The target was a LytTR family transcriptional regulator from Bacteroidota, possibly a single domain of the full protein, and the binder was a nanobody.

Target sequence: MPQSIVLHTISETHIVRVQDIIYCKGDGPYTFFNLVNGKHLLVSKPLKHYEEILAAPWFLRTHQSYLVNKNYVEKIARSEYLVLKNNEEIPVSSRRKNYILNALAAL

Starting nanobody: DVQLQESGGGLVQAGGSLRLSCAASGSILSLEMVGWWRQAPGKEREFVARIILGRDIKLADSVKGRFTISIDSAENTLALQMNRLKPEDTAVYYCFALRGRSYWGQGTQVTVSS

Structure prediction before any mutation:
């Protein structure tokens, strides 16, 4: 897994440290990147593209629309949601629940 | 920095219509995404509608066929036309823009009486 990735938005090209990515959210052909310091980027590539780049051990596909950096996970609530260190709640699909619990236990 | 100001909210009877408007401080067509989210009392903020790159429109399933989102480039505004309003549409409606970070307006109250 690279230390940085290049993200092309409509207006700018961003060089983003992988450690600064909190999570990604897919929306059809688009991916939204939630970064540290309140940065939020939109790129015209699907989430699957970034799942292939931002793979294990650090990123977990918790849901068909979410790819989460496990270093920002604070807790798992009711086995249905991750709560991140920035207090955002990220869904965990029911079929991925045990996989996610095991991945978090290995920290 | 992007500043957003909503207008057009108010009280309306069920089945009625309202048009919300959002003025942006910079060119609205330069924004990566613009849209509307809403928050009812005691609920989390939820997606209503958005436009990506000035053309790619998506609406929440709960509002499809009733709401229309559009950009008026001459007025530099984002609009939400809301028809056949239901009491469950009652919420504070927020204008949203994305350009390097998220920007939110102050919100405008929409109240639909039964």
């Amino acid at each position: 897994m690279p230390q940085s990735i290049v993200l092309h938005t409509i207006s700018e090209t961003h060089i983003v440290r992988v450690q600064d990515i909190i999570y990604c959210k897919g929306d059809g052909p688009y991916t939204f990147f939630n970064l540290v310091n309140g940065k939020h980027l939109l790129v015209s590539k699907p989430l699957k593209h970034y799942e292939e780049i931002l793979a294990a051990p650090w990123f977990l596909r918790t849901h068909q629309s979410y790819l989460v950096n496990k270093n920002y996970v604070e807790k798992i609530a009711r086995s249905e949601y991750l709560v991140l260190k920035n207090n955002e709640e990220i869904p965990v699909s029911s079929r991925r629940k045990n996989y996610i619990l095991n991945a978090l236990a290995a920290l | 920095d992007v500043q957003l100001q909503e207008s057009g909210g108010g009280l309306v009877q069920a089945g009625g219509s309202l048009r919300l408007s959002c003025a942006a401080s910079g060119s609205i067509l330069s924004l990566e995404m613009v849209g509307w989210w809403r928050q009812a009392p005691g609920k989390e903020r939820e997606f209503v509608a958005r436009i990506i790159l000035g053309r790619d429109i998506k609406l929440a399933d709960s509002v499809k066929g009733r709401f229309t989102i559009s950009i008026d480039s001459a007025e530099n505004t984002l609009a939400l036309q809301m028809n056949r309003l239901k009491p469950e549409d009652t919420a504070v409606y927020y204008c949203f823009a994305l350009r390097g970070r998220s920007y939110w307006g102050q919100g405008t109250q929409v109240t639909v009486s039964s």

The site comprised the target's strand residues H14, D27, Y30, F32 and K39 to L42, together with loop residues T9 to E12, N37 and G38. Numbering runs sequentially along each chain and follows no antibody scheme. Binding was never measured; every structure and outcome here came from a predictive model. Each trial edited the best nanobody so far, called the parent, and was compared with it.

## Trial 1: E32D and G100S

In CDR1, E32 hydrogen-bonded to target T9 and lay against I10. In CDR3, G100 made a backbone-to-backbone hydrogen bond with target H40. The variant carrying E32D and G100S was superior by the score and became the parent.

The shorter D32 stayed against target I10 and bonded to its backbone instead of to T9. S100 kept the H40 pairing and added a hydrogen bond to target E12. Either polar contact could have contributed to the gain.

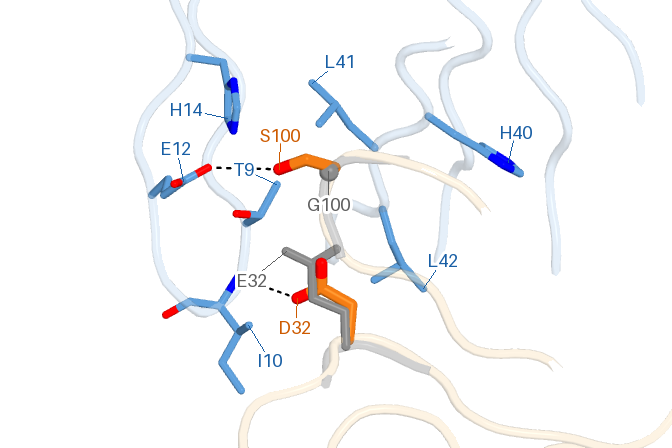
E32D and G100S near target T9, I10, E12 and H40, with old side chains in gray, new ones in orange and target residues in blue. Here and below, any dashes link polar atoms that lie close in one sampled model; the description keeps to bonds found in a majority of the models.

## Trial 2: I52A and L53I

These edits changed neighbors in CDR2, where I52 rested on target Y30 and L42, and L53 on target I10. The pair was expected to reduce affinity greatly.

The model could no longer place the nanobody with confidence. Alanine probably left a hydrophobic gap at position 52, although isoleucine's branching at position 53 may also have interfered.

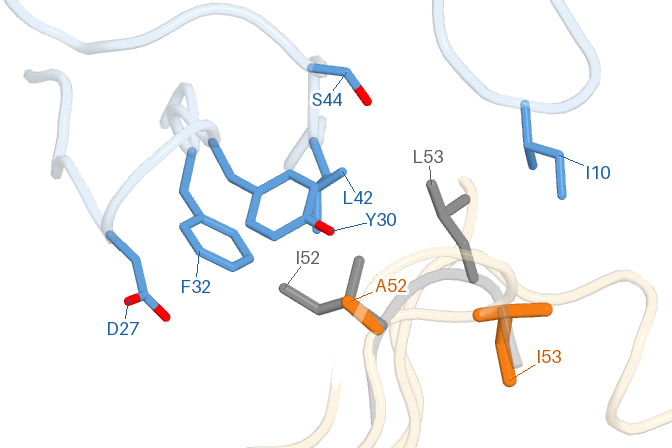
I52A and L53I overlaid on the parent's pose, near target I10, Y30 and L42.

## Trial 3: D32I and D56Q

D32 touched target I10 and bonded to its backbone, while D56 in CDR2 both contacted and hydrogen-bonded to target Y30. With D32I and D56Q, the design was far inferior by the score.

No reliable binding mode emerged. Isoleucine cannot hydrogen-bond through its side chain, and glutamine is longer than aspartate and uncharged, so both polar contacts may have suffered.

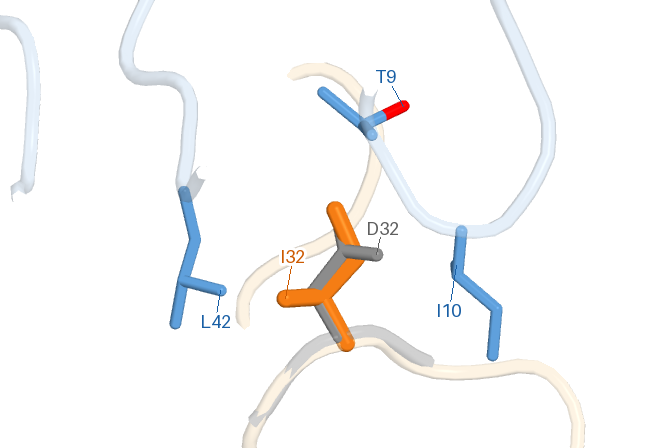
D32I overlaid on the parent's pose, near target T9, I10 and L42.

## Trial 4: S100Y

S100 bonded to target E12 and paired with the backbone of H40. Replacing it with tyrosine was expected to reduce affinity sharply.

Y100 kept both bonds and even added packing against target E12 and H14, while the binder's R101 lost its contact with target G38. The bulky ring may have displaced CDR3, but the contacts did not account for so large a loss.

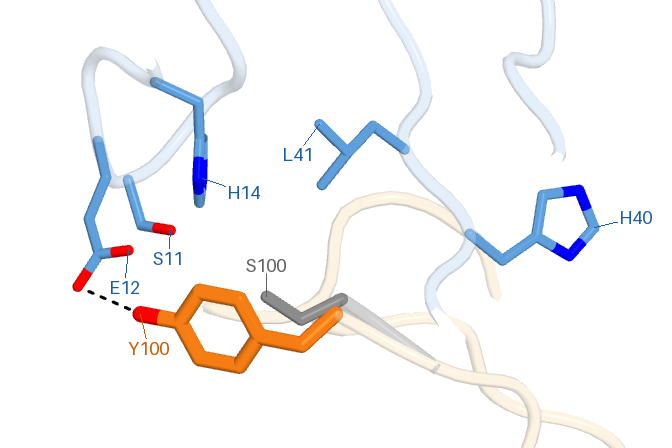
S100Y among target S11, E12, H14, H40 and L41.

## Trial 5: R99T

R99 in CDR3 hydrogen-bonded to target S11. The R99T variant proved far inferior by the score.

T99 only grazed target H40. Its neighbors also lost contacts, S100 with target E12 and R101 with target G38, which suggested that a short, branched residue here altered how the loop sat.

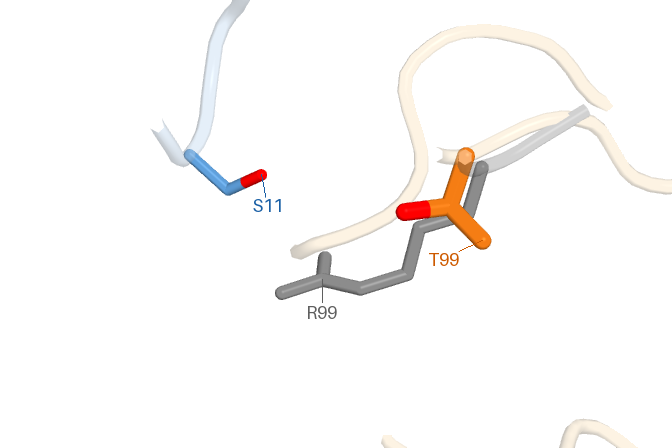
R99T beside target S11.

## Trial 6: R101S

R101 in CDR3 hydrogen-bonded to the backbone of target N37 and lay against G38. Exchanging it for serine was expected to reduce affinity.

S101 made only glancing contact with target G38, K39 and H40. It probably lacked the reach that let arginine donate a hydrogen bond to this loop.

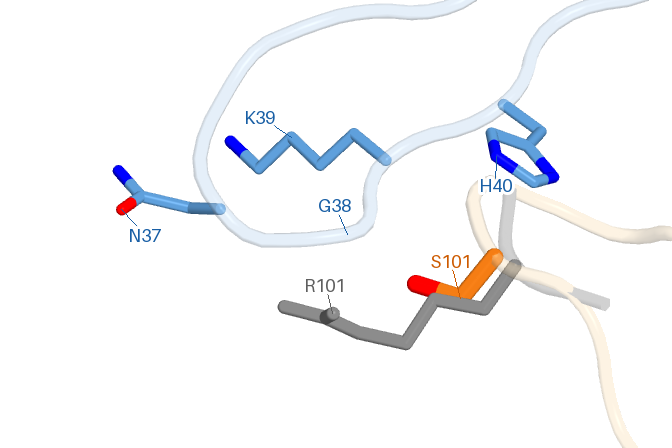
R101S near target N37, G38, K39 and H40.

## Trial 7: I52K

I52, which sat against target Y30 and L42, was changed to lysine. By the score, the result was far inferior to the parent.

The predicted placement became uncertain. A flexible, charged side chain was probably a poor substitute for compact isoleucine on this aromatic and aliphatic surface, even with the acidic target D27 nearby.

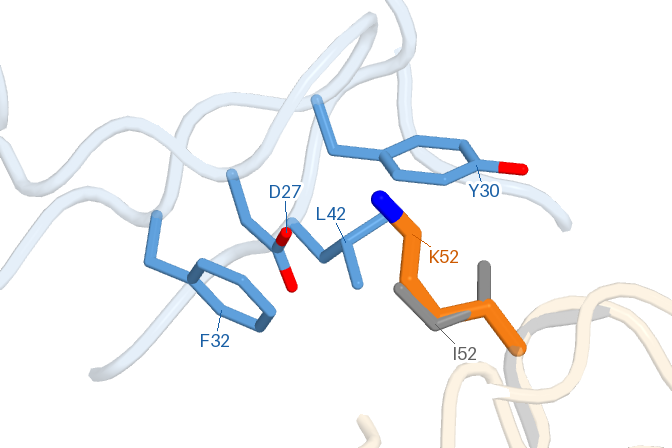
I52K overlaid on the parent's pose, near target D27, Y30, F32 and L42.

## Trial 8: L53A and R99L

L53 contacted target I10, and R99 bonded to target S11. Together, L53A and R99L were expected to enhance affinity, and both were carried forward.

A53 still reached target I10, whereas L99 merely brushed S11, H40 and L41. The binder's D32 traded its bond to the I10 backbone for bonds to the backbone and side chain of target S11. L98 lost contact with target L42, and S100 its bond to target E12. The edits may have let CDR1 settle better against the target loop, though neither could be credited alone.

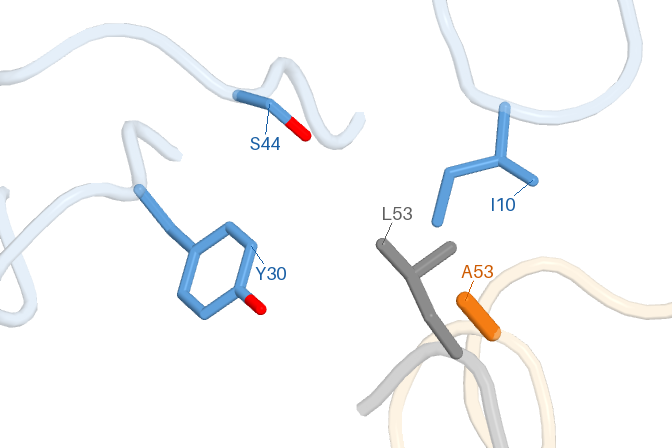
L53A near target I10, Y30 and S44.

## Trial 9: L99A and S102T

L99 lay lightly against target S11, H40 and L41, and S102 in CDR3 hydrogen-bonded to H40. The combination of L99A and S102T was inferior by the score.

Both new residues made only faint contact with target H40. The binder's D32 shifted from target S11 back to the I10 backbone, and R101 left target G38. Losing the H40 bond, losing bulk at position 99, or both could have been responsible.

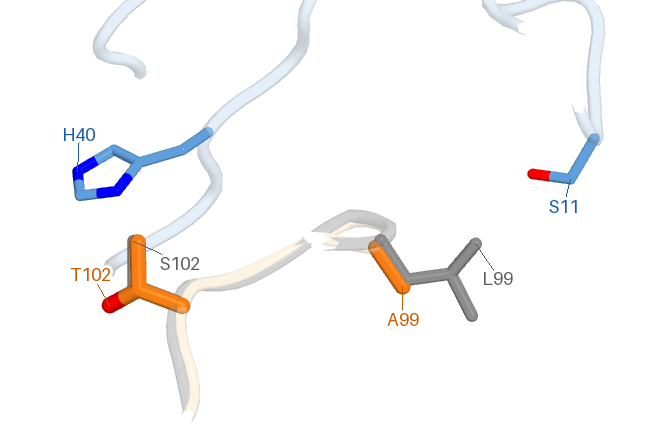
L99A and S102T near target S11 and H40.

## Trial 10: S100G

In this parent, S100 was engaged only through its backbone bond with target H40. Restoring glycine left the score essentially unchanged, and serine was retained.

G100 made the same bond. The serine hydroxyl therefore seemed to add little in this setting, where backbone pairing was the main role of the position.

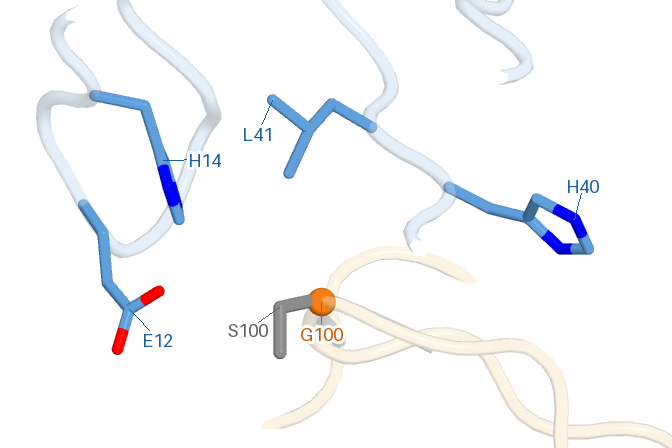
S100G near target E12, H14, H40 and L41.

## Trial 11: D32S and R101S

D32 touched target I10 and bonded to S11, while R101 engaged target N37 and G38. Changing both to serine was expected to reduce affinity severely.

The model found no dependable arrangement of the complex. R101S alone had been less damaging in an earlier parent, so removing the carboxylate at position 32 probably added to the harm.

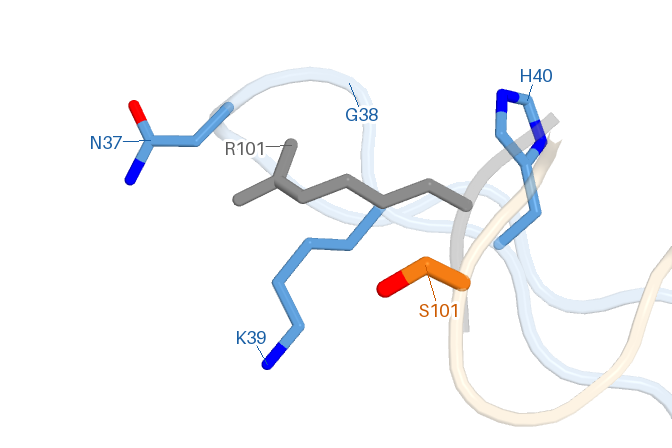
R101S beside target N37, G38, K39 and H40.

## Trial 12: S102D

S102, hydrogen-bonded to target H40, was replaced by aspartate. This design was superior by the score and became the new parent.

D102 preserved the bond and also packed against the histidine, although the binder's R101 lost contact with target G38. A carboxylate is a good acceptor for an imidazole NH, and this pairing, with its fuller contact, plausibly explained the gain.

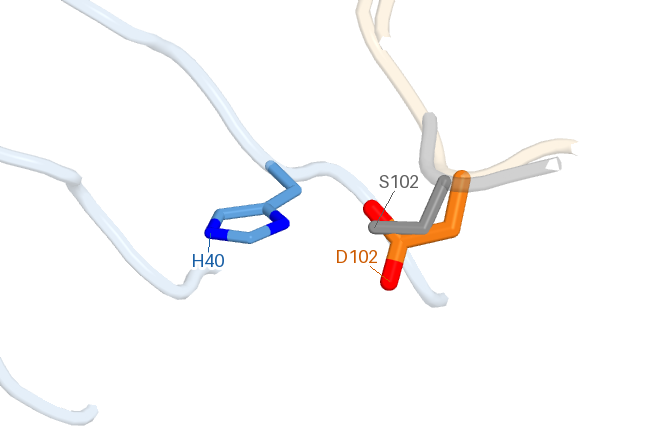
S102D beside target H40.

## Trial 13: D32I

D32 lay against target I10 and bonded to both the backbone and side chain of S11. Isoleucine, now introduced on its own, was expected to reduce affinity greatly.

The nanobody had no well-defined placement, so this edit alone could reproduce the kind of loss seen in trial 3. Hydrophobic contact with target I10 apparently could not replace the hydrogen bonds to the loop.

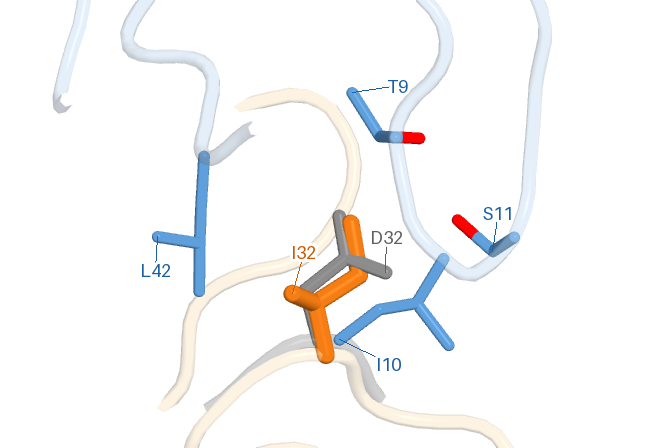
D32I overlaid on the parent's pose, near target T9, I10, S11 and L42.

## Trial 14: I52M and D102E

I52 contacted target Y30 and L42, and D102 engaged target H40. The variant with I52M and D102E was far inferior by the score.

No convincing complex was predicted, although both edits conserved the general chemistry. Methionine is unbranched and glutamate is longer than aspartate, so shape or reach may have mattered at either position.

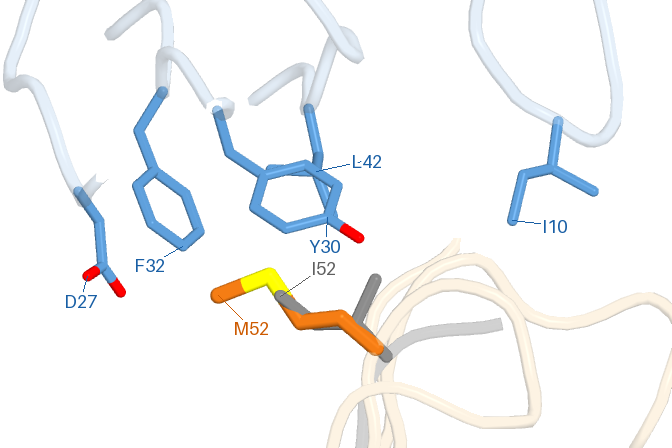
I52M near target I10, D27, Y30, F32 and L42.

## Trial 15: D32H and A53L

D32 bonded to target S11, and both D32 and A53 touched target I10. A large reduction in affinity was expected from D32H with A53L.

The binding mode became uncertain. Leucine at position 53 had been accommodated in earlier parents, so histidine, larger than aspartate and lacking its negative charge, was the likelier cause.

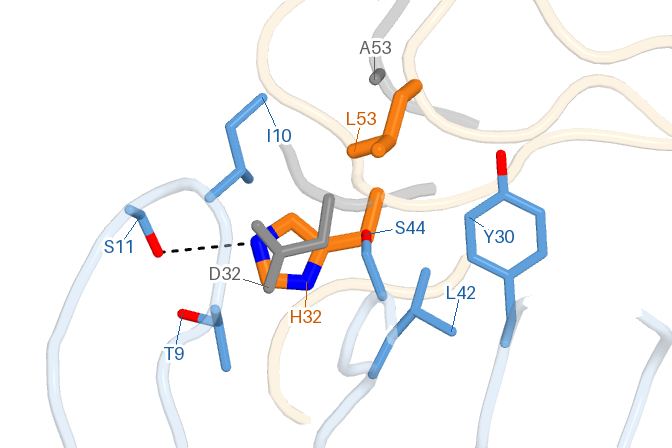
D32H and A53L near target T9, I10, S11, Y30 and L42.

## Trial 16: I52V and L98G

I52 met target Y30 and L42, while L98 in CDR3 lay against target F32, H40 and, in this parent, L42. Combining I52V with L98G gave a design far inferior by the score.

The model could not settle on a placement. Both edits removed hydrocarbon from the same target surface, and glycine may also have loosened CDR3. Their separate effects remained unknown.

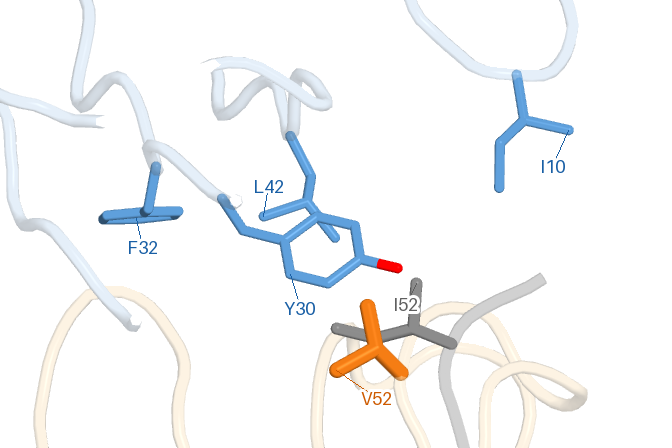
I52V near target I10, Y30, F32 and L42.

## Trial 17: D32Y

D32, with its contacts to target I10 and S11, was changed to tyrosine. The edit was expected to reduce affinity markedly.

Again the predicted complex was unreliable. Tyrosine can hydrogen-bond, but its hydroxyl lies beyond a large, rigid ring and probably could not take the place of the carboxylate.

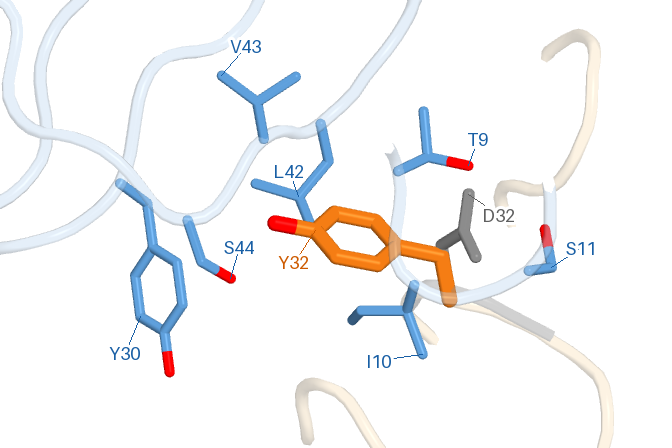
D32Y overlaid on the parent's pose, near target T9, I10, S11, Y30 and L42.

## Trial 18: R50H and R101K

R50 in CDR2 formed a salt bridge with target D27, and R101 bonded to the backbone of target N37. With R50H and R101K, the nanobody was far inferior by the score.

H50 scarcely reached target D27, K101 only skimmed target G38 and H40, and the binder's D56 stopped packing against target Y30. Neither replacement reproduced its arginine's interaction, and either loss could have driven the decline.

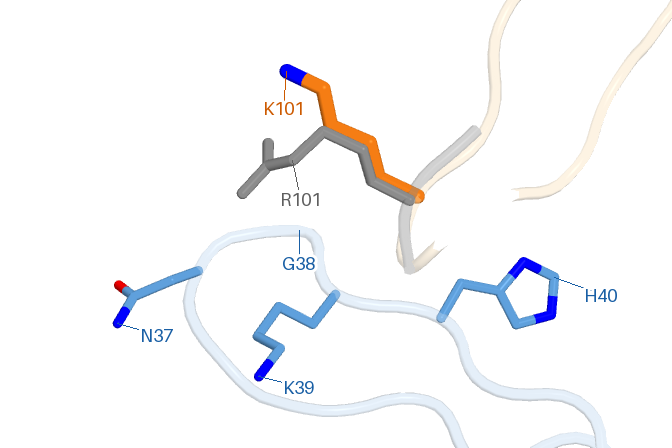
R101K near target N37, G38, K39 and H40.

## What the predictions favored

The best design was that of trial 12, carrying E32D, L53A, R99L, G100S and S102D. It was far superior to the start by the score, and its interface was predicted with confidence.

Final nanobody: DVQLQESGGGLVQAGGSLRLSCAASGSILSLDMVGWWRQAPGKEREFVARIIAGRDIKLADSVKGRFTISIDSAENTLALQMNRLKPEDTAVYYCFALLSRDYWGQGTQVTVSS

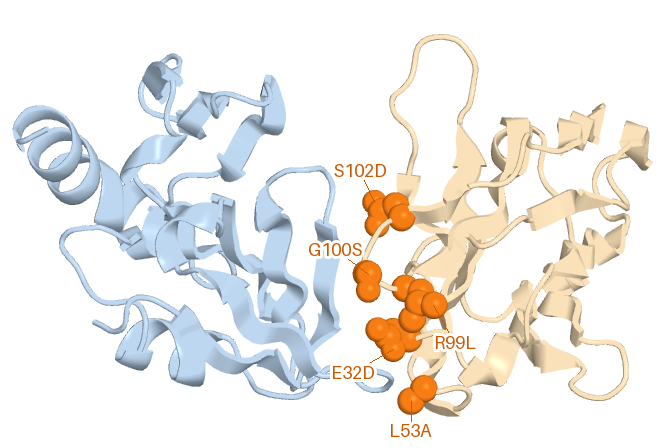
The final complex, with the target in pale blue, the binder in pale orange and side chains that differ from the start as orange spheres.

The predictions favored a hydrophobic center, with binder I52 against target Y30 and L42, M33 against target F32, and L98 against target F32, H40 and L42. Every variant that altered I52 lost its confident placement, though only lysine was tried alone.

Around this center they favored closely fitted polar groups: an acid at binder position 32, with aspartate bonding to target S11, D102 for target H40, and R101 for the backbone of target N37. Binder R50 and K58 formed salt bridges with target D27, and D56 bonded to target Y30. K58 and M33 were never edited, and R50 and D56 only in pairs, so their individual importance remained uncertain.

Binder position 100 suited a small residue pairing with the backbone of target H40; its serine bonded to target E12 in the final model, but that contact came and went. Alanine sufficed at position 53, alongside leucine at 99. The predictions argued against removing the acid at 32, placing lysine at 52, threonine at 99 or tyrosine at 100, and shortening the arginine at 101 to serine.